Student: The target is the beta chain of a bacterial protocatechuate 3,4-dioxygenase: MDNDLIRNYAKTGDPIGERIIVHGRVLDENARPVPNTLVEIWQANAGGRYRHRKDTYLAPIDPNFGGCGRTLTDEQGCYVFRTVKPGAYPWRNWVNNWRPAHIHFSVFGSAFAQRLITQMYFEGDPLIANCPIVRTIPDPRAIDQLVAALDLNATIPLDSIAYKFDIVLRGQRSTYFENRPEGN

The starting nanobody is: QVQLVESGGGLVQAGGSLRLSCTASGYGSFIYSQAWYRQAPGKERELVAAIITEILIIYADSVKGRFTISRDNTKNTVSLQMDSLKPEDTAVYYCNAAAVPLIGGKNLKFWGQGTQVTVSS

Predicted complex (target, then binder):
């Protein structure tokens, strides 16, 4: 229910956009699954417009799309969202700075001191390399870990293209989290 | 050598019910998703319902509230309970599954042969 962004705000029909599945696992430093972890997402609609911002971008609000979802990881550490692919949008400080399509993630559980926050990008998006926010990440391997891989096996034919995005909480291969003090 | 075996199709009057079953047979793989599709004469194949890792269930708008997908992981069987059937539900129904190998190897997708559902007015 709350993990189906196609339906959880629908009023008169489905939201506009390319339907996608976003799935993955939450893993600890030893690549073990972390169950019962709250995963929340937040994103723009297919046109790149956020619902709750004072956003002056010309793309319209989609009356059938809220842009937020949440789920708990299962016993195997798995989460799944159904949504529409968010649109790219111009970054407010100038015309040559576009944000690639992205989804914000928040991860939280009973053993966490605070929410861990990151952003997911999409395999094959040419805007990633020149994104001003991605460019602040010093390690190219950390950037690669934020790029969800196209997952043809998980794709639902004639319905939804799937992307896989694993989240690693700690260790040498941990996901880059925006709100962790060291950024490591 | 994974095979999908569909059963439960047939002829039923409008307002009636049918239960379709699809069993994946073969050796150990993790079944990631199972789905039902249908294709009516002269129309494109469309998704009816899907269940993904038991966390996400999807229904086509035309069947929501009338059809229920369920999964028995101990037998790798997905079922589609179809209630309040309408003539518009007449189609060949196909089972689809995606499996992830337990130990390395290729991710695999499978389609069943299809089972006819006919709803008379």
């Amino acid at each position: 229910m709350d993990n189906d962004l196609i339906r959880n705000y629908a009023k008169t029909g489905d939201p506009i956009g390319e339907r996608i599945i976003v799935h993955g696992r939450v893993l600890d430093e030893n690549a073990r699954p972390v169950p019962n972890t709250l995963v929340e997402i937040w994103q723009a609609n297919a046109g790149g417009r956020y619902r709750h911002r004072k956003d002056t971008y010309l793309a319209p609000i989609d009356p059938n799309f809220g842009g937020c979802g949440r789920t708990l990881t299962d016993e195997q550490g798995c989460y799944v969202f159904r949504t529409v692919k968010p649109g790219a949008y111009p970054w407010r400080n100038w015309v040559n700075n576009w944000r690639p399509a992205h989804i914000h993630f928040s991860v939280f559980g009973s053993a966490f001191a605070q929410r861990l926050i990151t952003q997911m990008y999409f395999e094959g998006d040419p805007l990633i390399a020149n994104c001003p926010i991605v460019r602040t990440i010093p390690d190219p391997r950390a950037i690669d870990q934020l790029v969800a891989a196209l997952d043809l096996n998980a794709t639902i034919p004639l319905d939804s293209i799937a992307y896989k995005f694993d989240i690693v909480l700690r260790g040498q291969r941990s996901t880059y989290f925006e709100n962790r003090p060291e950024g490591n | 050598q994974v095979q999908l075996v569909e059963s439960g199709g047939g002829l039923v009057q409008a307002g009636g019910s049918l239960r379709l079953s699809c069993t994946a047979s073969g050796y150990g793989s993790f079944i990631y998703s199972q789905a039902w599709y249908r294709q009516a004469p002269g129309k494109e194949r469309e998704l009816v319902a899907a269940i993904i890792t038991e966390i996400l269930i999807i229904y086509a708008d035309s069947v929501k509230g009338r059809f229920t997908i369920s999964r028995d992981n101990t037998k790798n069987t997905v079922s589609l309970q179809m209630d309040s059937l309408k003539p518009e539900d007449t189609a060949v129904y196909y089972c689809n599954a995606a499996a992830v190998p337990l130990i390395g190897g290729k991710n695999l997708k499978f389609w069943g042969q299809g089972t006819q559902v006919t709803v008379s007015s």

Tutor: Every structure and binding outcome here is a computer prediction, not a measurement.

Student: Numbering sequentially along each chain, the first round changes the binder by G105→S/K109→R. What happens?

Tutor: Both sit in CDR3. G105 has no steady contact, while K109 hydrogen-bonds to the target backbone at L152, N153 and T155. Predicted binding is stronger, so this becomes the reference, the design to beat. S105 stays free, and R109 bonds to N153 and T155 and rests against P157. Arginine's broad, hydrogen-donating tip may suit this exposed backbone, though the changes are not tested separately.

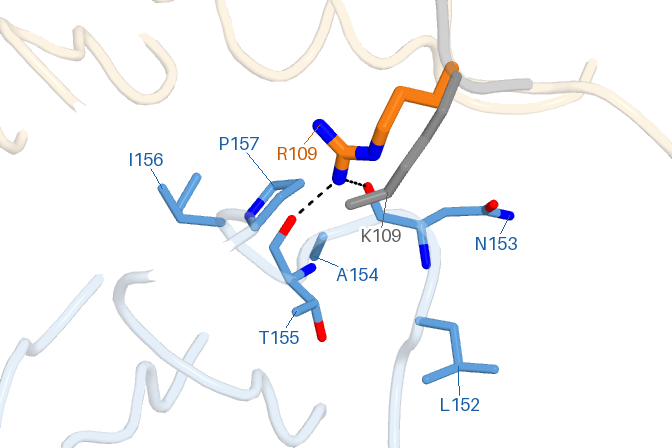
K109→R beside target L152 to P157, with the old side chain gray, the new one orange and the target blue. Dashes in these pictures mark polar contacts in a single prediction; some don't hold up in repeat predictions, and the text doesn't count them.

Student: What about Y32→F/E54→L?

Tutor: Y32, in CDR1, hydrogen-bonds to target H23 and lies against it and A154. E54, in CDR2, has no lasting partner. The pair is predicted to be beneficial and joins the reference. F32 keeps both neighbors without the bond, and L54 makes no steady contact. Binder V100 now meets target N153 and A154, and binder L102 reaches R25, so better seating of CDR3 may be the reason.

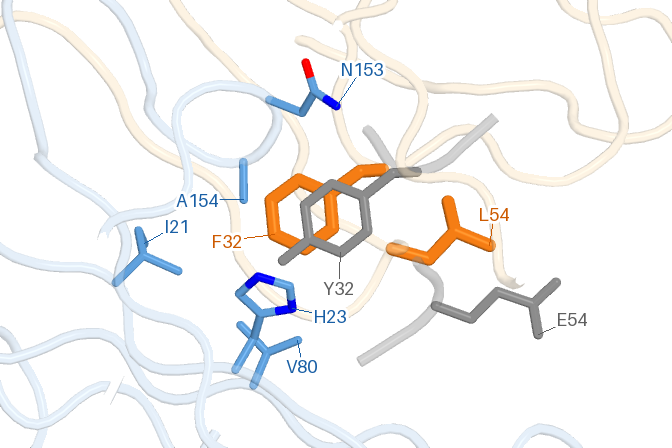
Y32→F/E54→L with target H23, V80 and A154.

Student: And I58→L/N107→T?

Tutor: I58, in CDR2, touches target R82 and D159, and N107, in CDR3, touches N153. Computed binding goes down. The pose shifts, with L58 moving to I156 and T107 bonding to D151 and N153. Binder framework residue Y37 loses target P157 and L158, which may outweigh the new bonds.

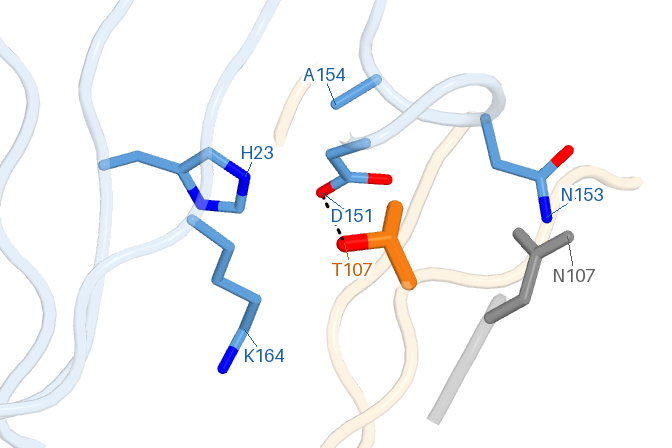
N107→T near target D151, N153 and A154, with the old binder overlaid on the new pose.

Student: How does V100→I/K106→D fare?

Tutor: In CDR3, V100 sits against target N153 and A154, and K106 bonds to N153 through its backbone. The predicted effect is negative. I100 retains only A154, D106 lets go, and binder L102, L108 and R109 also lose contacts. Extra bulk, or a negative charge near target D151, could be unsettling the loop.

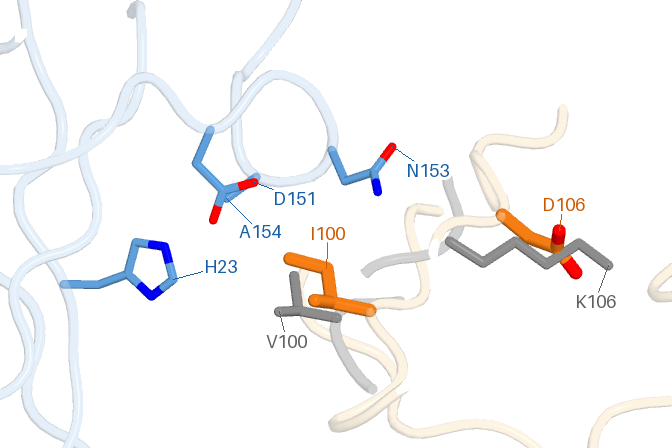
V100→I/K106→D with target H23, D151, N153 and A154.

Student: Suppose the only change is V100→P?

Tutor: That replaces the same valine against target N153 and A154, and predicted binding is weaker. P100 holds neither, while binder L108 and R109 lose bonds to N153 and L152, respectively. Proline's constrained backbone probably reshapes CDR3.

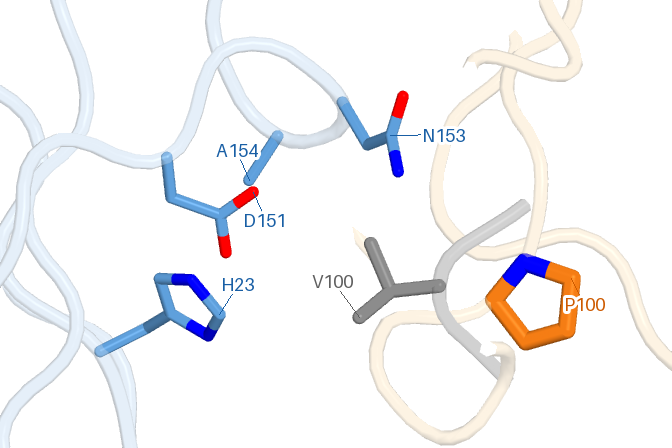
V100→P near target N153 and A154.

Student: What does N107→T do alone?

Tutor: N107 rests on target N153, and replacing it is predicted to be deleterious. T107 adds a backbone bond to N153, but binder V100 and L102 lose their contacts. Threonine branches close to the backbone, which may bend the loop at its neighbors' expense.

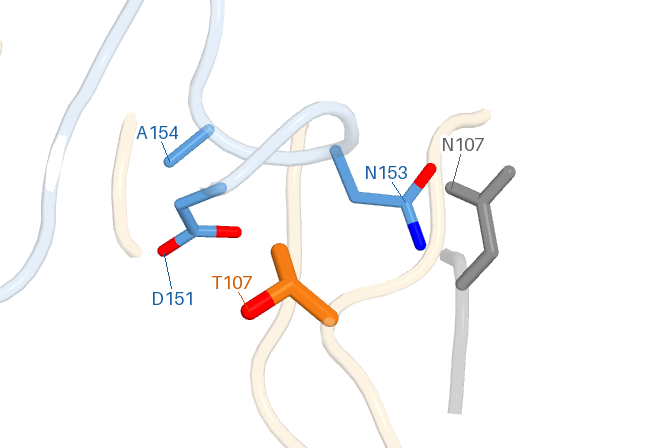
N107→T beside target D151, N153 and A154.

Student: Next is T53→I/A98→V.

Tutor: T53, in CDR2, only grazes target V80, and A98, in CDR3, just brushes N153. Computed binding falls sharply. I53 has no steady partner. V98 presses on N153, but binder V100 loses A154, L102 loses R25 and K106 loses its bond to N153. Perhaps the larger residue wedges CDR3 away.

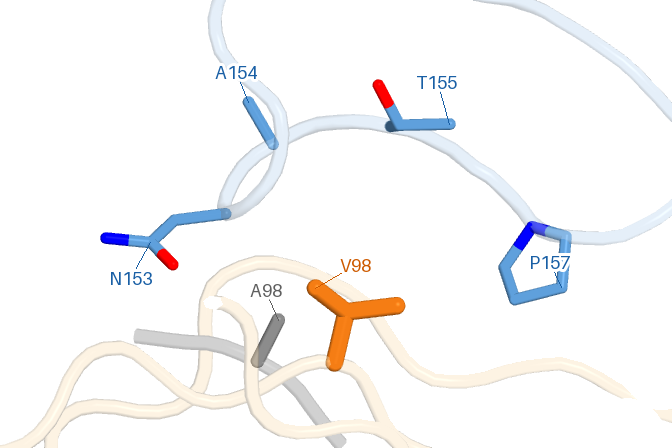
A98→V with target N153, A154, T155 and P157.

Student: And T53→I by itself?

Tutor: Again the starting point is a faint contact with target V80. Predicted binding is weaker, though less so than with the pair, suggesting that A98→V adds its own cost. I53 now meets V80, yet binder V100 and L102 disengage. Bulk here may tilt the binder enough to disturb CDR3.

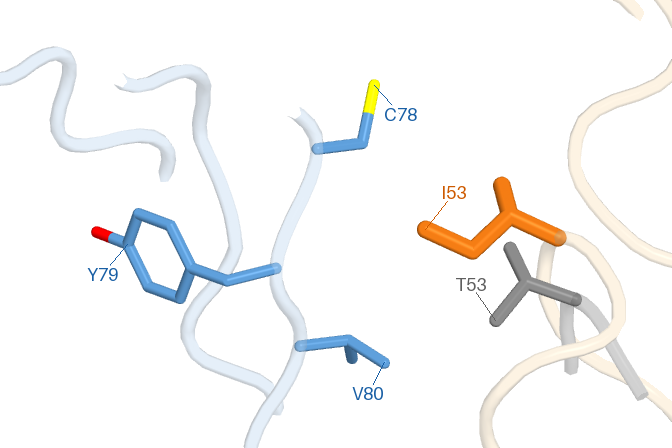
T53→I beside target C78, Y79 and V80.

Student: What comes of T53→F/I58→H?

Tutor: T53 skims target V80, and I58 leans on R82 and D159. The predicted effect is strongly negative. The model cannot place this binder reliably, so there are no contacts to interpret. Crowding at position 53 would fit the isoleucine result, but histidine could also be responsible.

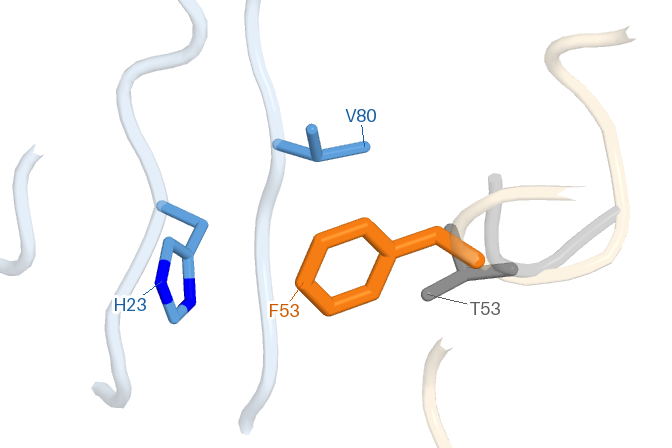
T53→F near target H23 and V80.

Student: How about Y59→R/K106→N?

Tutor: Y59, in CDR2, is marginally in touch with target R7, and K106 has its backbone bond to N153. This is predicted to be neutral, and the reference stands. R59 finds no partner, and N106 only brushes N153. Neither original side chain seems to contribute much.

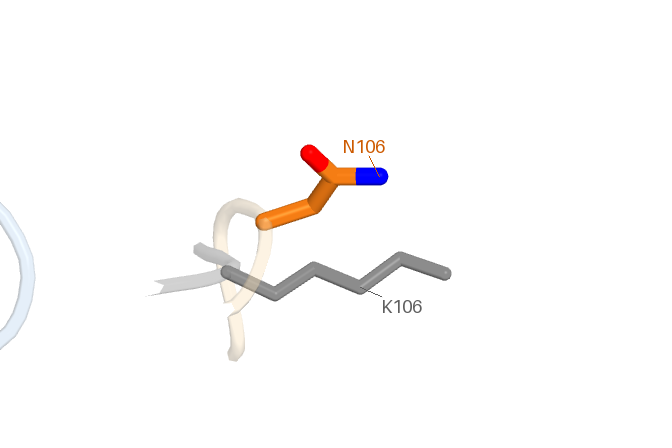
K106→N, with no target residue close enough to draw.

Student: What if I58→L comes alone?

Tutor: I58 contacts target R82 and D159. Computed binding is about unchanged, so isoleucine stays. L58 keeps R82 but not D159, and binder L56 loses R82. Either aliphatic shape apparently serves, which points to N107→T as the main liability in their earlier pairing.

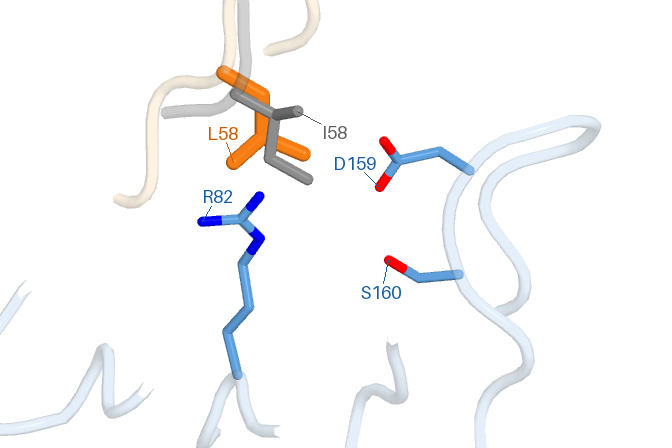
I58→L with target R82, D159 and S160.

Student: Then there is F32→W/I52→M.

Tutor: F32 lies against target H23 and A154, and I52, in CDR2, against I21 and I156. Predicted binding weakens. M52 keeps the same partners, while W32 adds V80 and a bond to the A154 backbone. The contacts do not explain this result.

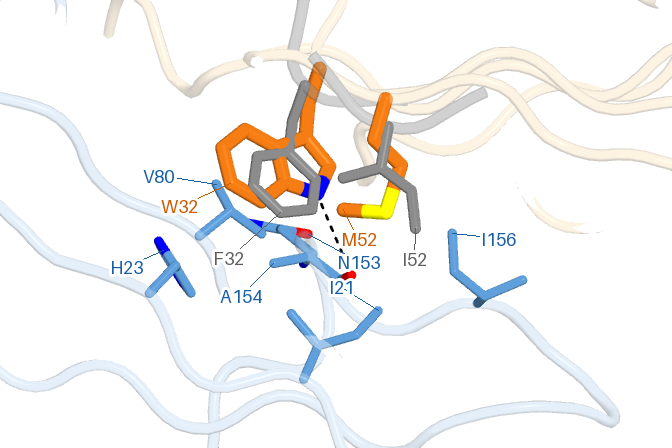
F32→W/I52→M among target I21, H23, V80, A154 and I156.

Student: What does R109→D do?

Tutor: R109 bonds to the target backbone at L152, N153 and T155 and lies against P157. The change is predicted to be severely deleterious, and no dependable pose emerges. Aspartate is short, negative and unable to donate hydrogen bonds to backbone oxygens, so it likely removes an anchor.

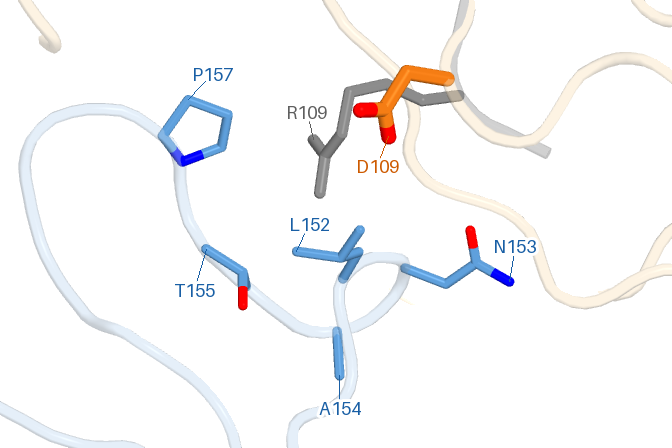
R109→D near target L152 to P157, with the variant overlaid on the earlier pose.

Student: And I55→G?

Tutor: I55, in CDR2, rests against target V80. Computed binding goes up greatly, making this the reference. G55 has no steady contact, but binder F32 gains V80 and binder L54 forms a backbone bond to N3. Glycine's small size and flexibility probably let the CDR2 turn settle into a better fit.

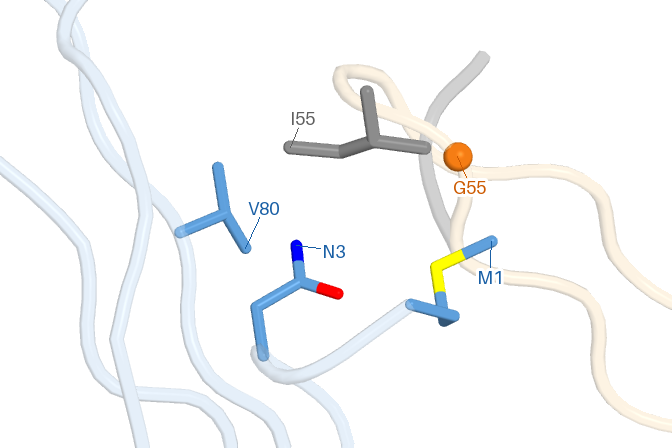
I55→G with target M1, N3 and V80.

Student: How does Y59→W/R109→K compare?

Tutor: Y59 grazes target R7, and R109 holds the backbone at L152, N153 and T155, alongside P157. The predicted effect is negative. W59 remains peripheral. K109 keeps the N153 and T155 bonds but loses L152 and P157, and binder L108 loses its bond to N153. Together with the first round, this suggests arginine fits better than lysine, although neither comparison isolates it.

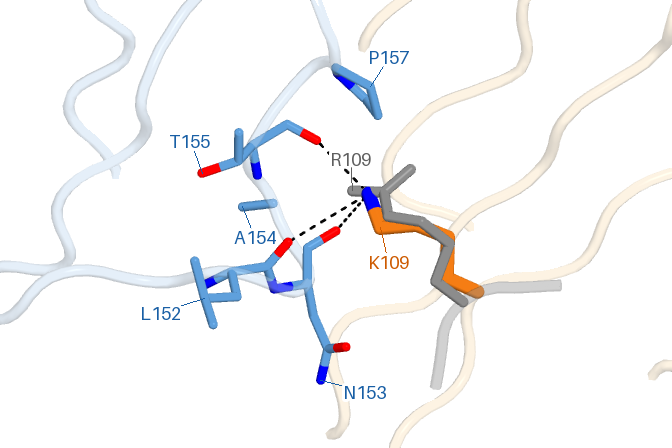
R109→K beside target L152, N153, T155 and P157.

Student: What about I52→F/L56→K?

Tutor: I52 touches target I156, while L56, also in CDR2, nestles among N3, D4, V80 and R82. Predicted binding is far weaker, with no trustworthy placement. A ring might overfill the space by I156, or lysine might be repelled by R82.

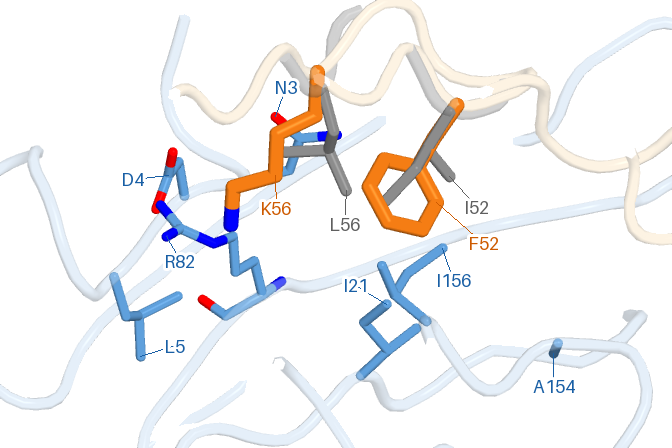
I52→F/L56→K near target D4, R82 and I156, with the variant overlaid on the earlier pose.

Student: And N107→Y/R109→F?

Tutor: N107 now only skims target N153, while R109 bonds to L152, N153 and T155. Computed binding drops steeply. Y107 bonds to H23 and N153, and F109 lies against N153 and P157, but arginine's bonds are gone and binder Y37 and V100 lose contacts. Aromatic surface seems a poor substitute for that polar network.

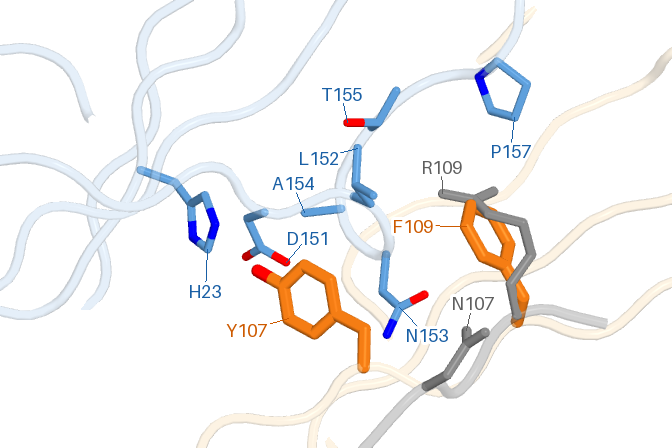
N107→Y/R109→F with target H23, D151, N153 and P157.

Student: What happens with F32→W/I52→L?

Tutor: F32 touches target H23, V80 and A154, and I52 touches I156. The pair is predicted to be strongly deleterious. Both keep their partners and W32 again bonds to the A154 backbone, but binder V100 loses H23 and A154, and L108 loses N153. Tryptophan may crowd CDR3, though it is never tested without a change at 52.

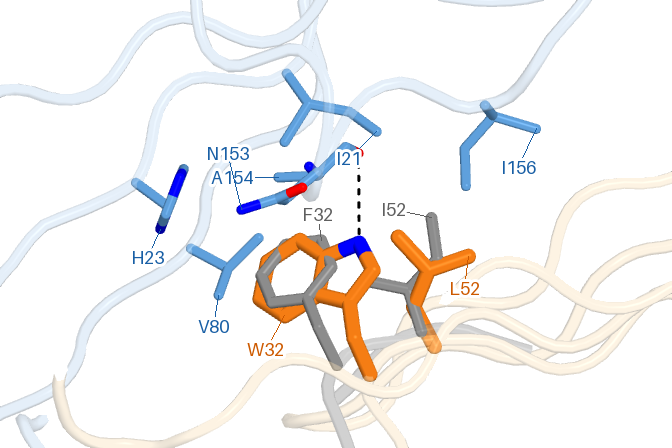
F32→W/I52→L among target H23, V80, A154 and I156.

Student: Which design comes out best?

Tutor: The one carrying Y32→F/E54→L/I55→G/G105→S/K109→R, with a confidently modelled interface and far stronger predicted binding than the start: QVQLVESGGGLVQAGGSLRLSCTASGYGSFIFSQAWYRQAPGKERELVAAIITLGLIIYADSVKGRFTISRDNTKNTVSLQMDSLKPEDTAVYYCNAAAVPLIGSKNLRFWGQGTQVTVSS

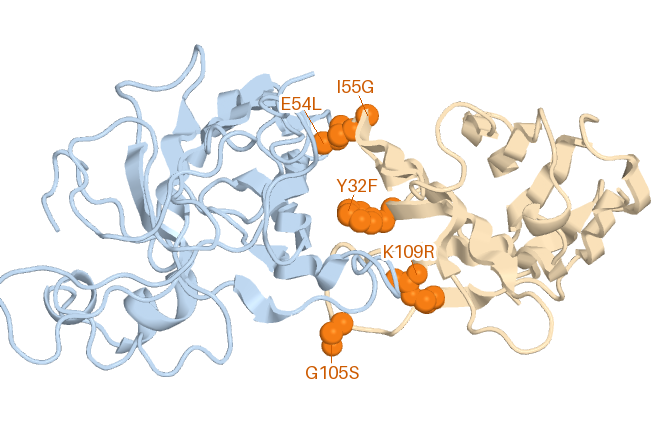
The final complex, with the target pale blue, the binder pale orange and the changed side chains as orange spheres.

Student: So what does this target want from a binder?

Tutor: The predictions favor a firm hold on the target stretch from L152 to D159. Binder R109 donates hydrogen bonds to its backbone, the main chain at 106 and 108 bonds to N153, and framework Y37 and L47 cover I156 to D159.

They also favor moderately sized hydrophobic side chains: binder F32 and V100 around target H23 and A154, I52 against I156, L102 against R25, and isoleucine or leucine at 58 against R82. Glycine at 55 appears to help binder L54 and L56 settle around target N3 and V80.

They disfavor aspartate at binder position 109, proline at 100, threonine at 107 and isoleucine at 53. With less certainty, they also argue against extra bulk at 32, 52 and 98. A new local contact tends not to pay when it loosens the rest of CDR3.